# A minibinder against a GntR-type helix-turn-helix domain

The target is an HTH gntR-type domain-containing protein from Bacillota, a family best known as DNA-binding transcription regulators. Every structure, contact and outcome described here is computed by a structure prediction model; none has been measured in an assay.

Target sequence: MIISINEMSEIPIYQQIRNQIVQGISDGRLSPGEQLPTVRGLAEEIGINSMTVNKAYSLLKQEGYIFADRRSGARVRKEFAVTKGLSEKSKELLQQIISEAKVSGMTKEEFFEICGKLYE

The starting design is a helical minibinder of 94 residues.

Starting binder sequence: GKVKKELAREKFIEAVKKFREEAGIEDESVVKELEGFFDEMFKDSGEEISLDKFKDFVEMNGLVLAEYAEGVDEALDEFYDEMEEFLAEQAANQ

The predicted pose of the binder on its target:
Amino acid sequence: MIISINEMSEIPIYQQIRNQIVQGISDGRLSPGEQLPTVRGLAEEIGINSMTVNKAYSLLKQEGYIFADRRSGARVRKEFAVTKGLSEKSKELLQQIISEAKVSGMTKEEFFEICGKLYE
Amino acid sequence: GKVKKELAREKFIEAVKKFREEAGIEDESVVKELEGFFDEMFKDSGEEISLDKFKDFVEMNGLVLAEYAEGVDEALDEFYDEMEEFLAEQAANQ
Repeated sequence: MIISINEMSEIPIYQQIRNQIVQGISDGRLSPGEQLPTVRGLAEEIGINSMTVNKAYSLLKQEGYIFADRRSGARVRKEFAVTKGLSEKSKELLQQIISEAKVSGMTKEEFFEICGKLYE
Repeated sequence: GKVKKELAREKFIEAVKKFREEAGIEDESVVKELEGFFDEMFKDSGEEISLDKFKDFVEMNGLVLAEYAEGVDEALDEFYDEMEEFLAEQAANQ
């Protein structure tokens, strides 16, 4: 698994790990049911504290992206709940982005084009 | 449901210590490591923590314990049984 850590970022390292795993799932680089490295294994690979990886994995499990299999370890969920929507936190971030875009003079059409490209 | 953070912490650490002894692990660092994981995970919590979040924490950290005790499945099973019993007791008291 390739995880890139930016120690200069304002984003906490555990959140960087969480974000990259979610992105890997969305991009199909991590398949349903795929086994993740162990907490200690990933921490060693990246060269960071195992506490940071433990927190990232715990968050991913809490958010429903991975599950803990007692015999084989942490795995990408095979099935996700069929729900339409972003988390409350994600909705707040999206509103903030939209507000910034409107203040800068971006049209709705320009914003939607960006969203479409990113949704790709 | 909720559970007192201090009670959950005490029960979790007790179970980890028992696991260490039953798995024949001489190094006490596993206990300190898991104490740190609990404290970091719940550092911003008040006196009570979500029972569901504690359950998730236990499930995830059982995998960490498995890393220490390759081939000692009985100790790991006993850890899970003890924590599941505690979780069930707390849920019933809600």

The binder lies across a target surface made of helical residues from V39 to Q62, strand residues A68, D69, G73 and A74, and the loop residues T38 and R70. Helix 3 of the binder supplies much of the interface. Its L63 packs on A68, G73 and A74, M60 packs on Y57, V64 on V39, and N61 hydrogen-bonds to N54. Charge surrounds this core: binder D56 and E59 pair with target K61, and E67 and Y68 sit at R40. Helix 2 brings F37 against S50, M51 and N54, M41 against S58, and E40 to a salt bridge with K55. Helix 4 contributes Y80 and E84, both at R70. The target face is thus rich in lysine and arginine, with a small nonpolar patch in its strands.

Each variant below is built on the best design so far, the incumbent, and is judged against it.

1. For E59K, Y68R and D73P together, the predicted outcome is a large loss of affinity. In the starting design, E59 in helix 3 packs on target K61 and forms a salt bridge with it, while Y68, further along the helix, packs on and hydrogen-bonds to R40. D73, in helix 4, has no steady target contact. The model finds no dependable placement for the variant, so its new contacts cannot be read. A likely factor is charge, since K59 and R68 would each bring a positive group towards a positive target residue. The share of each substitution is unknown, and the starting design remains the incumbent.

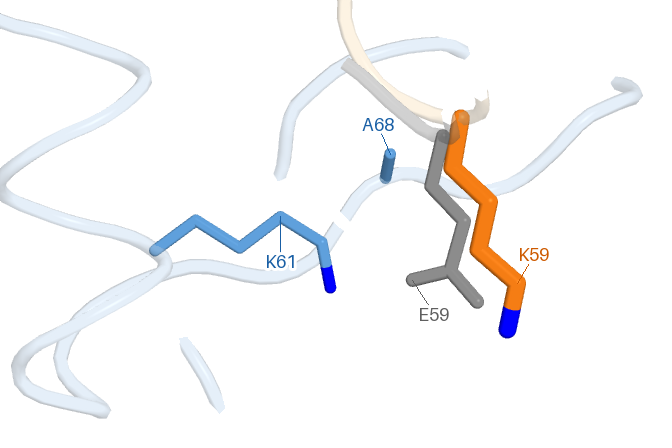
Close-up of E59K with target residues K61 and A68, the old side chain in gray, the new one in orange and the target's residues in blue. Throughout, dashed lines are the polar contacts of just the one model drawn; some don't hold up in repeat predictions, and the text doesn't count them.

2. With F37Y and M41Y introduced in helix 2, the predicted verdict for binding is improvement. Y37 keeps the packing of F37 on target S50, M51 and N54 and adds a hydrogen bond to S50. Y41 packs on S58, as M41 did. Some contacts disappear elsewhere: E33 loses its hydrogen bond to S50, K53 its packing on Q62, and V64 its packing on V39. The hydroxyl of Y37 probably helps by giving a polar neighbor a partner at no cost in packing, though the two substitutions are not separated. This variant becomes the incumbent.

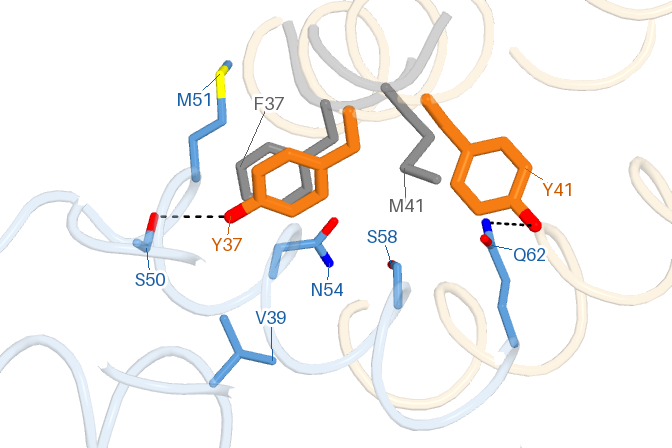
Close-up of F37Y and M41Y with target residues V39, S50, M51, N54, S58 and Q62.

3. M60Y, E67Y and E84D, taken together, likely disfavor complex formation strongly. In the incumbent, M60 packs on target Y57 and K61. E67, also in helix 3, packs on T38 and R40 and hydrogen-bonds to the backbone of V39 and R40, while E84 in helix 4 holds a salt bridge with R70. No reliable pose emerges for the variant, so the fate of these contacts is unknown. One plausible contribution is the bulk of a tyrosine at position 60, but the trio cannot be untangled. The incumbent stays.

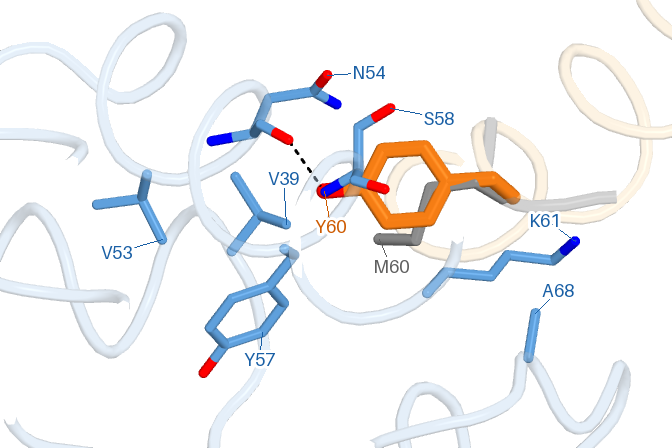
Close-up of M60Y with target residues V39, V53, N54, Y57, S58, K61 and A68.

4. On this prediction, L63M and E67R would make binding weaker. M63 still packs on target A68, G73 and A74, just as L63 does. The clearer change is at position 67, where a glutamate packed on T38 and R40 and bonded to the backbone of V39 and R40 gives way to an arginine that packs on R40 with a like charge close by. E33 gains a salt bridge with R40, but Y68 loses its packing there and Y37 its packing on S50. Repulsion between R67 and R40 is a reasonable inference for the loss. The incumbent is unchanged.

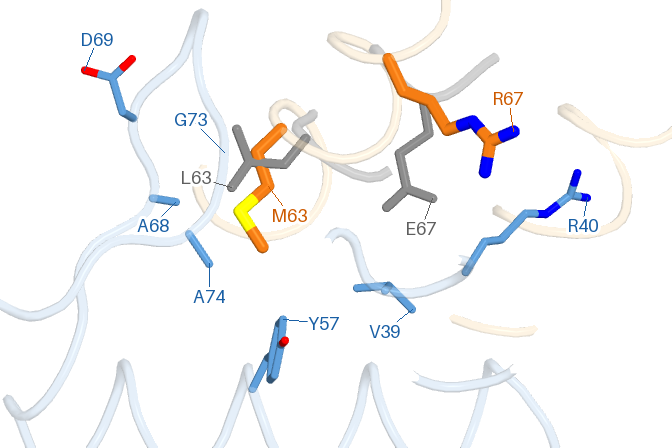
Close-up of L63M and E67R with target residues V39, R40, Y57, A68, D69, G73 and A74.

5. After K53I and M60L, both in helix 3, the binder is predicted to hold on to the target more tightly than the incumbent does. K53 has no steady target contact, whereas I53 packs on Q62. At position 60, packing on Y57 and K61 becomes packing on Y57 and S58. Y41 now hydrogen-bonds to the backbone of S58 and packs on L59, while E67 gives up its hydrogen bonds to the backbone of V39 and R40. The added nonpolar packing from I53 may explain part of the gain, but the pair is tested only together. This variant is carried forward as the incumbent.

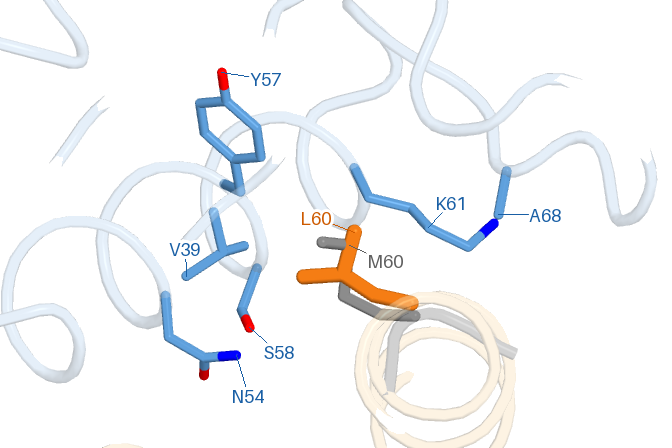
Close-up of M60L with target residues V39, N54, Y57, S58, K61 and A68.

6. For Y41H, L60E and L63R, the predicted outcome is a large loss of affinity. In the incumbent, Y41 packs on target S58 and L59 and hydrogen-bonds to the backbone of S58 and to Q62. L60 packs on Y57 and S58, and L63 on A68, G73 and A74. The variant yields no trustworthy pose. Putting charged side chains where two leucines make nonpolar contacts is the likeliest problem, although Y41H may add to it. The incumbent stands.

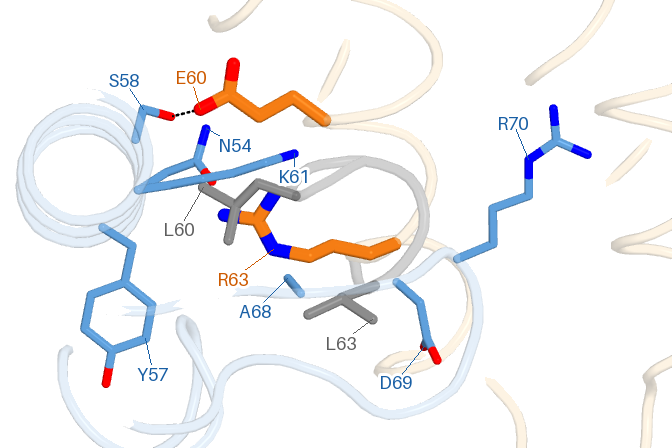
Close-up of L63R and L60E with target residues N54, Y57, S58, K61, A68, D69 and R70.

7. With E33L and L60F introduced, the predicted verdict for binding is severe impairment. E33, in helix 2, makes only marginal contact with target R40 and S50, and L33 does no better, grazing S50 alone. F60 packs on V39 and Y57 but gives up S58. Y41 loses its hydrogen bond to the backbone of S58, and D56 its packing on K61. The larger aromatic ring at position 60 perhaps fits less well than leucine, though E33L cannot be excluded as a cause. The incumbent is kept.

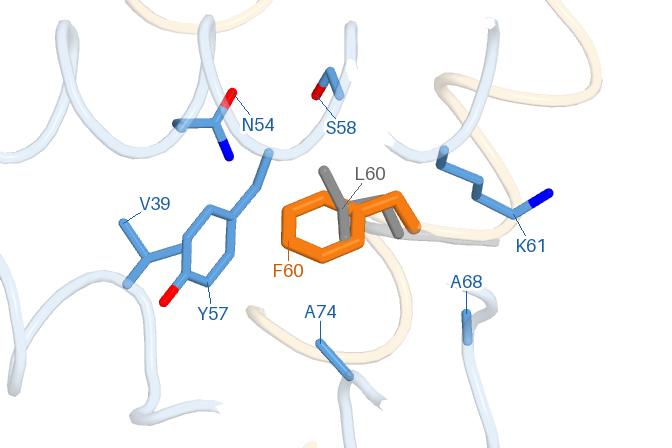
Close-up of L60F with target residues V39, N54, Y57, S58, K61, A68 and A74.

8. D56N and Y68F, both in helix 3, likely leave complex formation unaffected. D56 packs on target K61 and forms a salt bridge with it; N56 replaces that bridge with a hydrogen bond and packs on both K61 and Q62. Y68 packs on and hydrogen-bonds to R40, whereas F68 makes only slight contact there. E67 gains a hydrogen bond to T38. The asparagine is still polar enough to engage the lysine, which may be why losing the charge costs little, but offsetting effects within the pair are possible. The incumbent does not change.

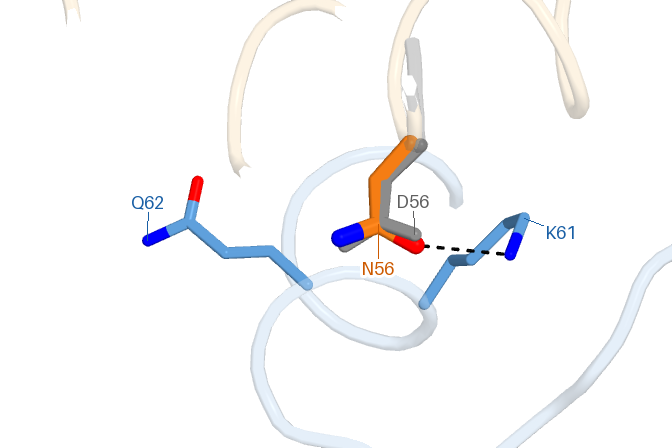
Close-up of D56N with target residues K61 and Q62.

9. On this prediction, Y41K, K43M and Y68W would make binding much weaker. K41 hydrogen-bonds to target S58 and Q62 but no longer packs on S58 and L59. K43, in a loop, has a like charge close to K55, and M43 removes it without making a steady contact. W68 still packs on R40 but lacks the hydrogen bond of Y68. E67 gains hydrogen bonds to T38 and to the backbone of R40. Loss of the aromatic surface at position 41 is a plausible reason, not an isolated one. The incumbent remains in place.

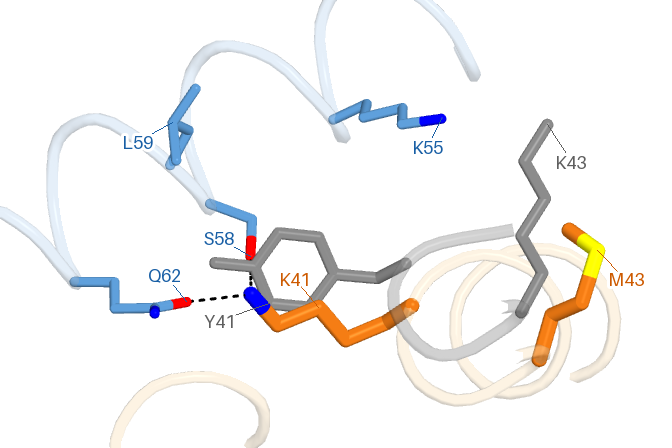
Close-up of Y41K and K43M with target residues K55, S58, L59 and Q62.

10. After L63A and E67D, the binder is predicted to hold on to the target more loosely than the incumbent does. L63 packs on target A68, G73 and A74, while A63 reaches only G73. At position 67, packing on T38 and R40 shrinks to T38 alone. New contacts appear, with E33 hydrogen-bonding to S50 and D73 packing on and forming a salt bridge with R71, but Y41 loses its hydrogen bond to the backbone of S58. Both new side chains are shorter, so lost contact area is a fair inference. The incumbent stays as it was.

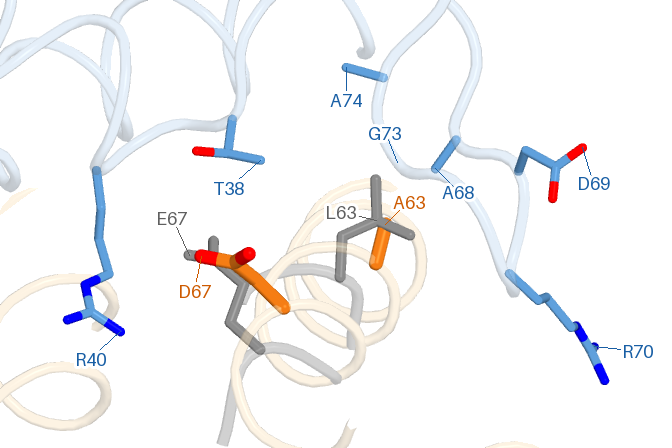
Close-up of L63A and E67D with target residues T38, R40, A68, D69, R70, G73 and A74.

11. For E67Q and E84K, the predicted outcome is no change in affinity. Q67 keeps the packing on target T38 and drops that on R40. In helix 4, E84 has a salt bridge with R70, whereas K84 has no steady contact at all. It is surprising that losing this bridge costs nothing overall, and the contacts do not explain it; one substitution may be masking the other. The incumbent is retained.

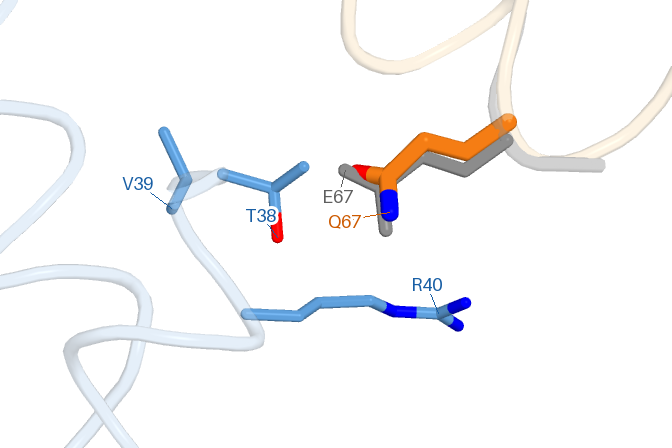
Close-up of E67Q with target residues T38, V39 and R40.

12. With F57I and Y80W introduced, the predicted verdict for binding is severe impairment. F57, in helix 3, lies at the edge of the contact with target N54 and S58, and I57 keeps only a light touch on S58. W80, in helix 4, packs on R70 just as Y80 does. E67 gains a hydrogen bond to T38, and Y41 loses the one to the backbone of S58. These modest shifts do not account for so large a drop, and the incumbent is not replaced.

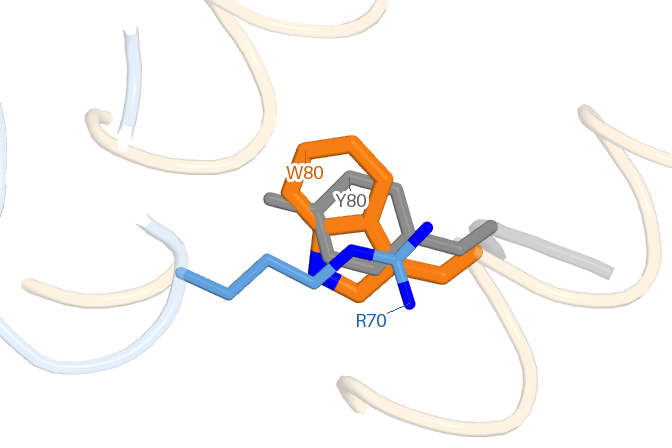
Close-up of Y80W with target residue R70.

13. Y41M, L60W and L63F, taken together, likely disfavor complex formation strongly. M41 packs on target S58 but loses the packing on L59 and the hydrogen bonds of Y41. W60 gains surface, packing on V39, Y57, S58 and A74 and hydrogen-bonding to S58. F63 keeps A68 but loses G73 and A74. Beyond these positions, D56 and E59 stop packing on K61, and the salt bridge from E84 to R70 is gone. The bulkier rings may displace neighboring contacts, so the extra reach of W60 does not pay overall. The incumbent holds.

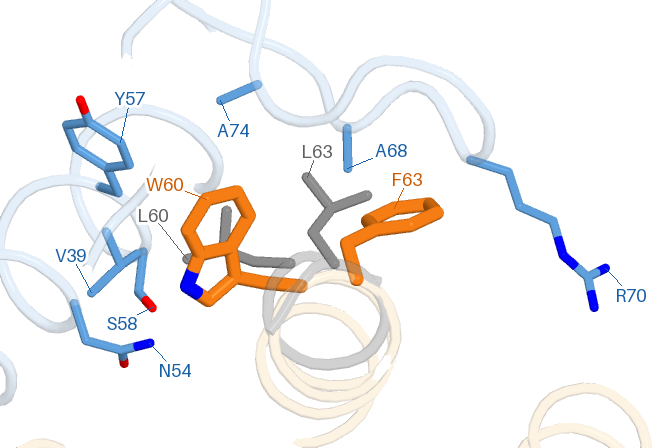
Close-up of L60W and L63F with target residues V39, N54, Y57, S58, A68, R70 and A74.

14. On this prediction, D56N, N61Q and E85A would make binding stronger. N56 trades the salt bridge and packing of D56 on target K61 for a hydrogen bond to the same residue. Q61, in helix 3, keeps the hydrogen bond of N61 to N54 and adds one to S58. Position 85, in helix 4, has no steady target contact before or after. The longer glutamine, able to engage both polar neighbors, is the most visible gain, though no variant isolates it. This variant becomes the incumbent.

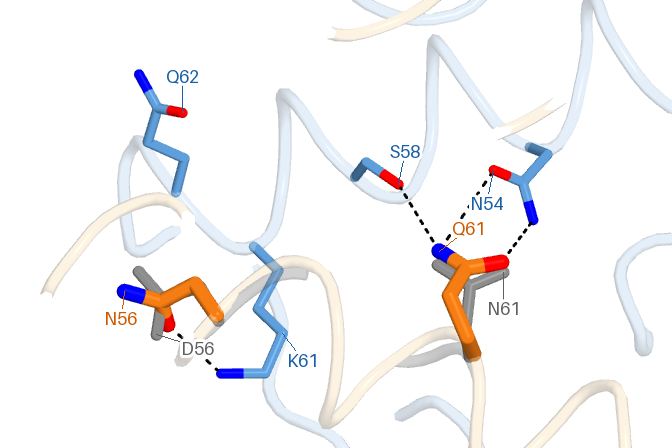
Close-up of D56N and N61Q with target residues N54, S58, K61 and Q62.

15. After I53Q and Q61S, both in helix 3, the binder is predicted to hold on to the target far more loosely than the incumbent does. I53 packs on target Q62, and Q61 hydrogen-bonds to N54 and S58. With both replaced, the model gives no dependable complex, so nothing can be said about the new contacts. Serine is shorter than glutamine and may fail to reach those partners, while Q53 gives up a nonpolar side chain. The incumbent stays.

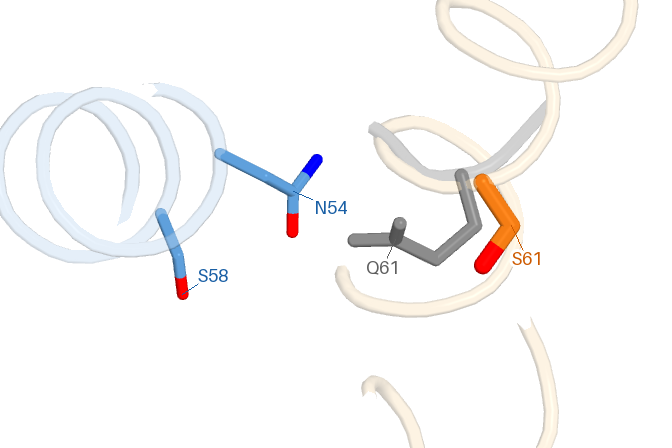
Close-up of Q61S with target residues N54 and S58.

16. For E33N, Y37K and Y80W, the predicted outcome is a large loss of affinity. Y37 is the most engaged of these residues, packing on target S50, M51 and N54 and hydrogen-bonding to S50. E33 makes only glancing contact with R40 and S50, and Y80 packs on R70. The binder's placement becomes unreliable. Replacing the aromatic Y37 with a charged lysine is a likely contributor, but the other substitutions may matter too. The incumbent is unchanged.

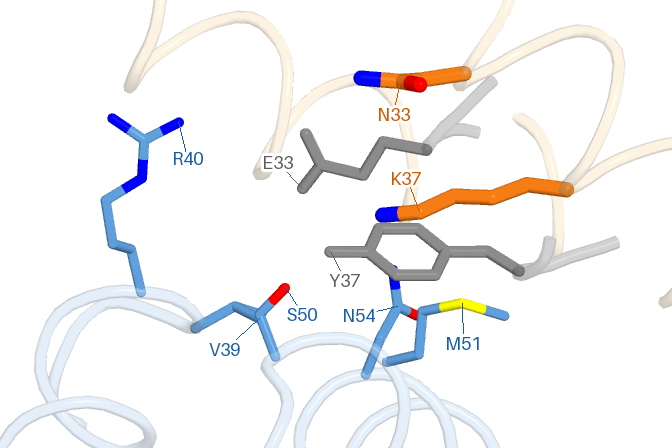
Close-up of Y37K and E33N with target residues V39, R40, S50, M51 and N54.

17. With L63R and V64A introduced in helix 3, the predicted verdict for binding is severe impairment. L63 packs on target A68, G73 and A74, and V64 on V39. In the variant the binder shifts to a different pose: R63 hydrogen-bonds to the backbone of E7, S9 and I11, and the backbone of residue 64 hydrogen-bonds to N49 and T52. Y41 and E59 lose contacts at the original site. A charged arginine suits the small nonpolar patch poorly, which may help drive the shift. The incumbent remains.

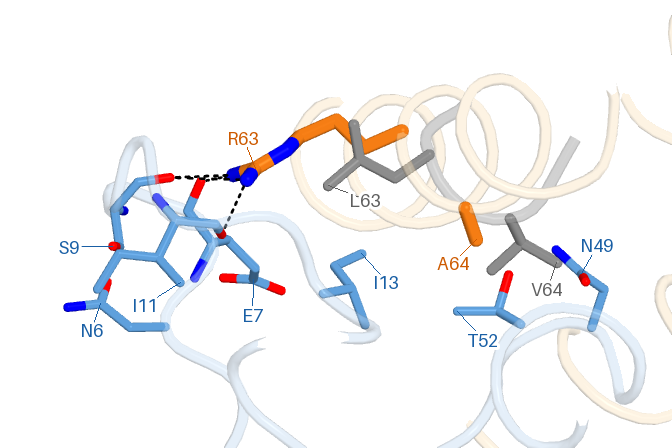
Close-up of L63R and V64A, with the old binder laid onto the new pose and target residues N6, E7, S9, I11, I13, N49 and T52.

18. Y41F and L60E, taken together, likely disfavor complex formation strongly. Y41 packs on target K55, S58 and L59 and hydrogen-bonds to the backbone of S58 and to Q62; L60 packs on Y57 and S58. The model offers no credible pose for the variant. Phenylalanine cannot make the hydrogen bonds of Y41, and glutamate places a charge in a nonpolar contact, so either could contribute. The incumbent is kept.

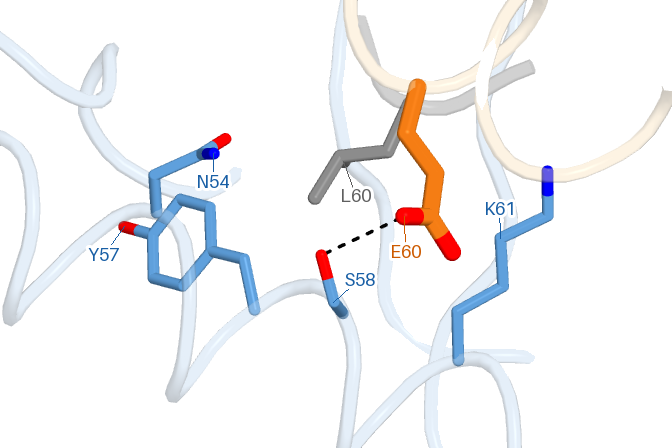
Close-up of L60E with target residues N54, Y57, S58 and K61.

19. On this prediction, F57L and Y68N would make binding much weaker. L57 barely grazes target S58, losing the faint contact F57 has with N54. N68 keeps the hydrogen bond to R40 but not the packing of Y68. E67 gains hydrogen bonds to the backbone of V39 and R40, while Y41 loses its packing on K55 and its hydrogen bond to the backbone of S58, and Q61 loses its bond to S58. Less aromatic surface against R40 may contribute, but the listed changes do not fully explain the size of the loss. The incumbent stands.

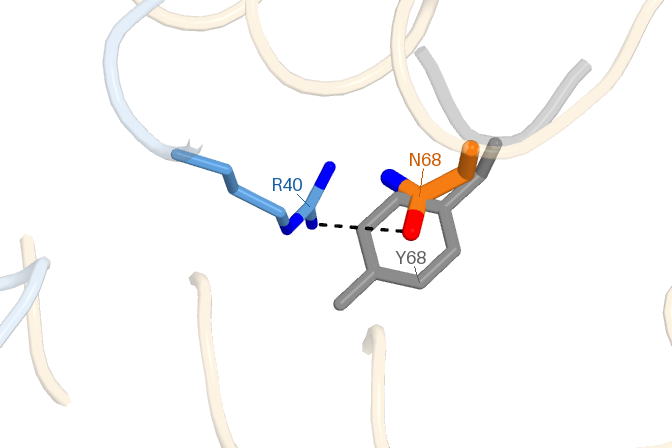
Close-up of Y68N with target residue R40.

The best design overall is therefore the variant with D56N, N61Q and E85A, built on F37Y, M41Y, K53I and M60L. It is predicted to bind far better than the starting design, and its interface is modelled with confidence.

Final binder sequence: GKVKKELAREKFIEAVKKFREEAGIEDESVVKELEGYFDEYFKDSGEEISLDIFKNFVELQGLVLAEYAEGVDEALDEFYDEMEAFLAEQAANQ

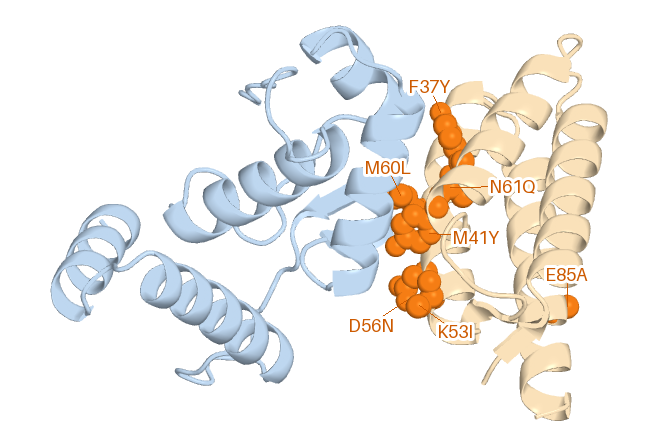
The whole final complex, with the target in pale blue, the binder in pale orange and the side chains that differ from the start as orange spheres.

What does this target want from a binder? The predictions favor a compact nonpolar core in helix 3, ringed by polar and acidic side chains. Leucine at 63 suits the patch of A68, G73 and A74: methionine, alanine, phenylalanine and arginine all appear in losing variants, always with other substitutions. Position 60, facing Y57 and S58, favors leucine; tyrosine, phenylalanine, tryptophan and glutamate there all accompany large losses. Isoleucine at 53 adds packing on Q62.

In helix 2, tyrosine is favored at 37 and 41, where it combines packing with hydrogen bonds. Lysine at 37, and histidine, lysine, methionine or phenylalanine at 41, feature only in variants that fare much worse. At 61, glutamine can serve both N54 and S58.

The target's lysines and arginines call for acidic or neutral polar partners. E40 pairs with K55 and E59 with K61, while position 56 tolerates aspartate or asparagine beside K61. Near T38 and R40, position 67 accepts glutamate or, in one neutral pair, glutamine, but arginine, aspartate and tyrosine come with losses. Position 68 seems to prefer an aromatic ring; phenylalanine appears in a neutral pair, yet tryptophan appears in a losing trio, so a ring alone may not be enough. The E84 bridge to R70 looks less critical, since a variant without it holds level.

The predictions advise against positive charge facing the target's basic residues, charge in the leucine contacts, and oversized rings at 60. Changes at F57 and Y80 also deserve caution: each occurs only in variants with large losses, for reasons the contacts leave unclear. Because nearly every lesson comes from combined substitutions, testing them singly would be the natural next step.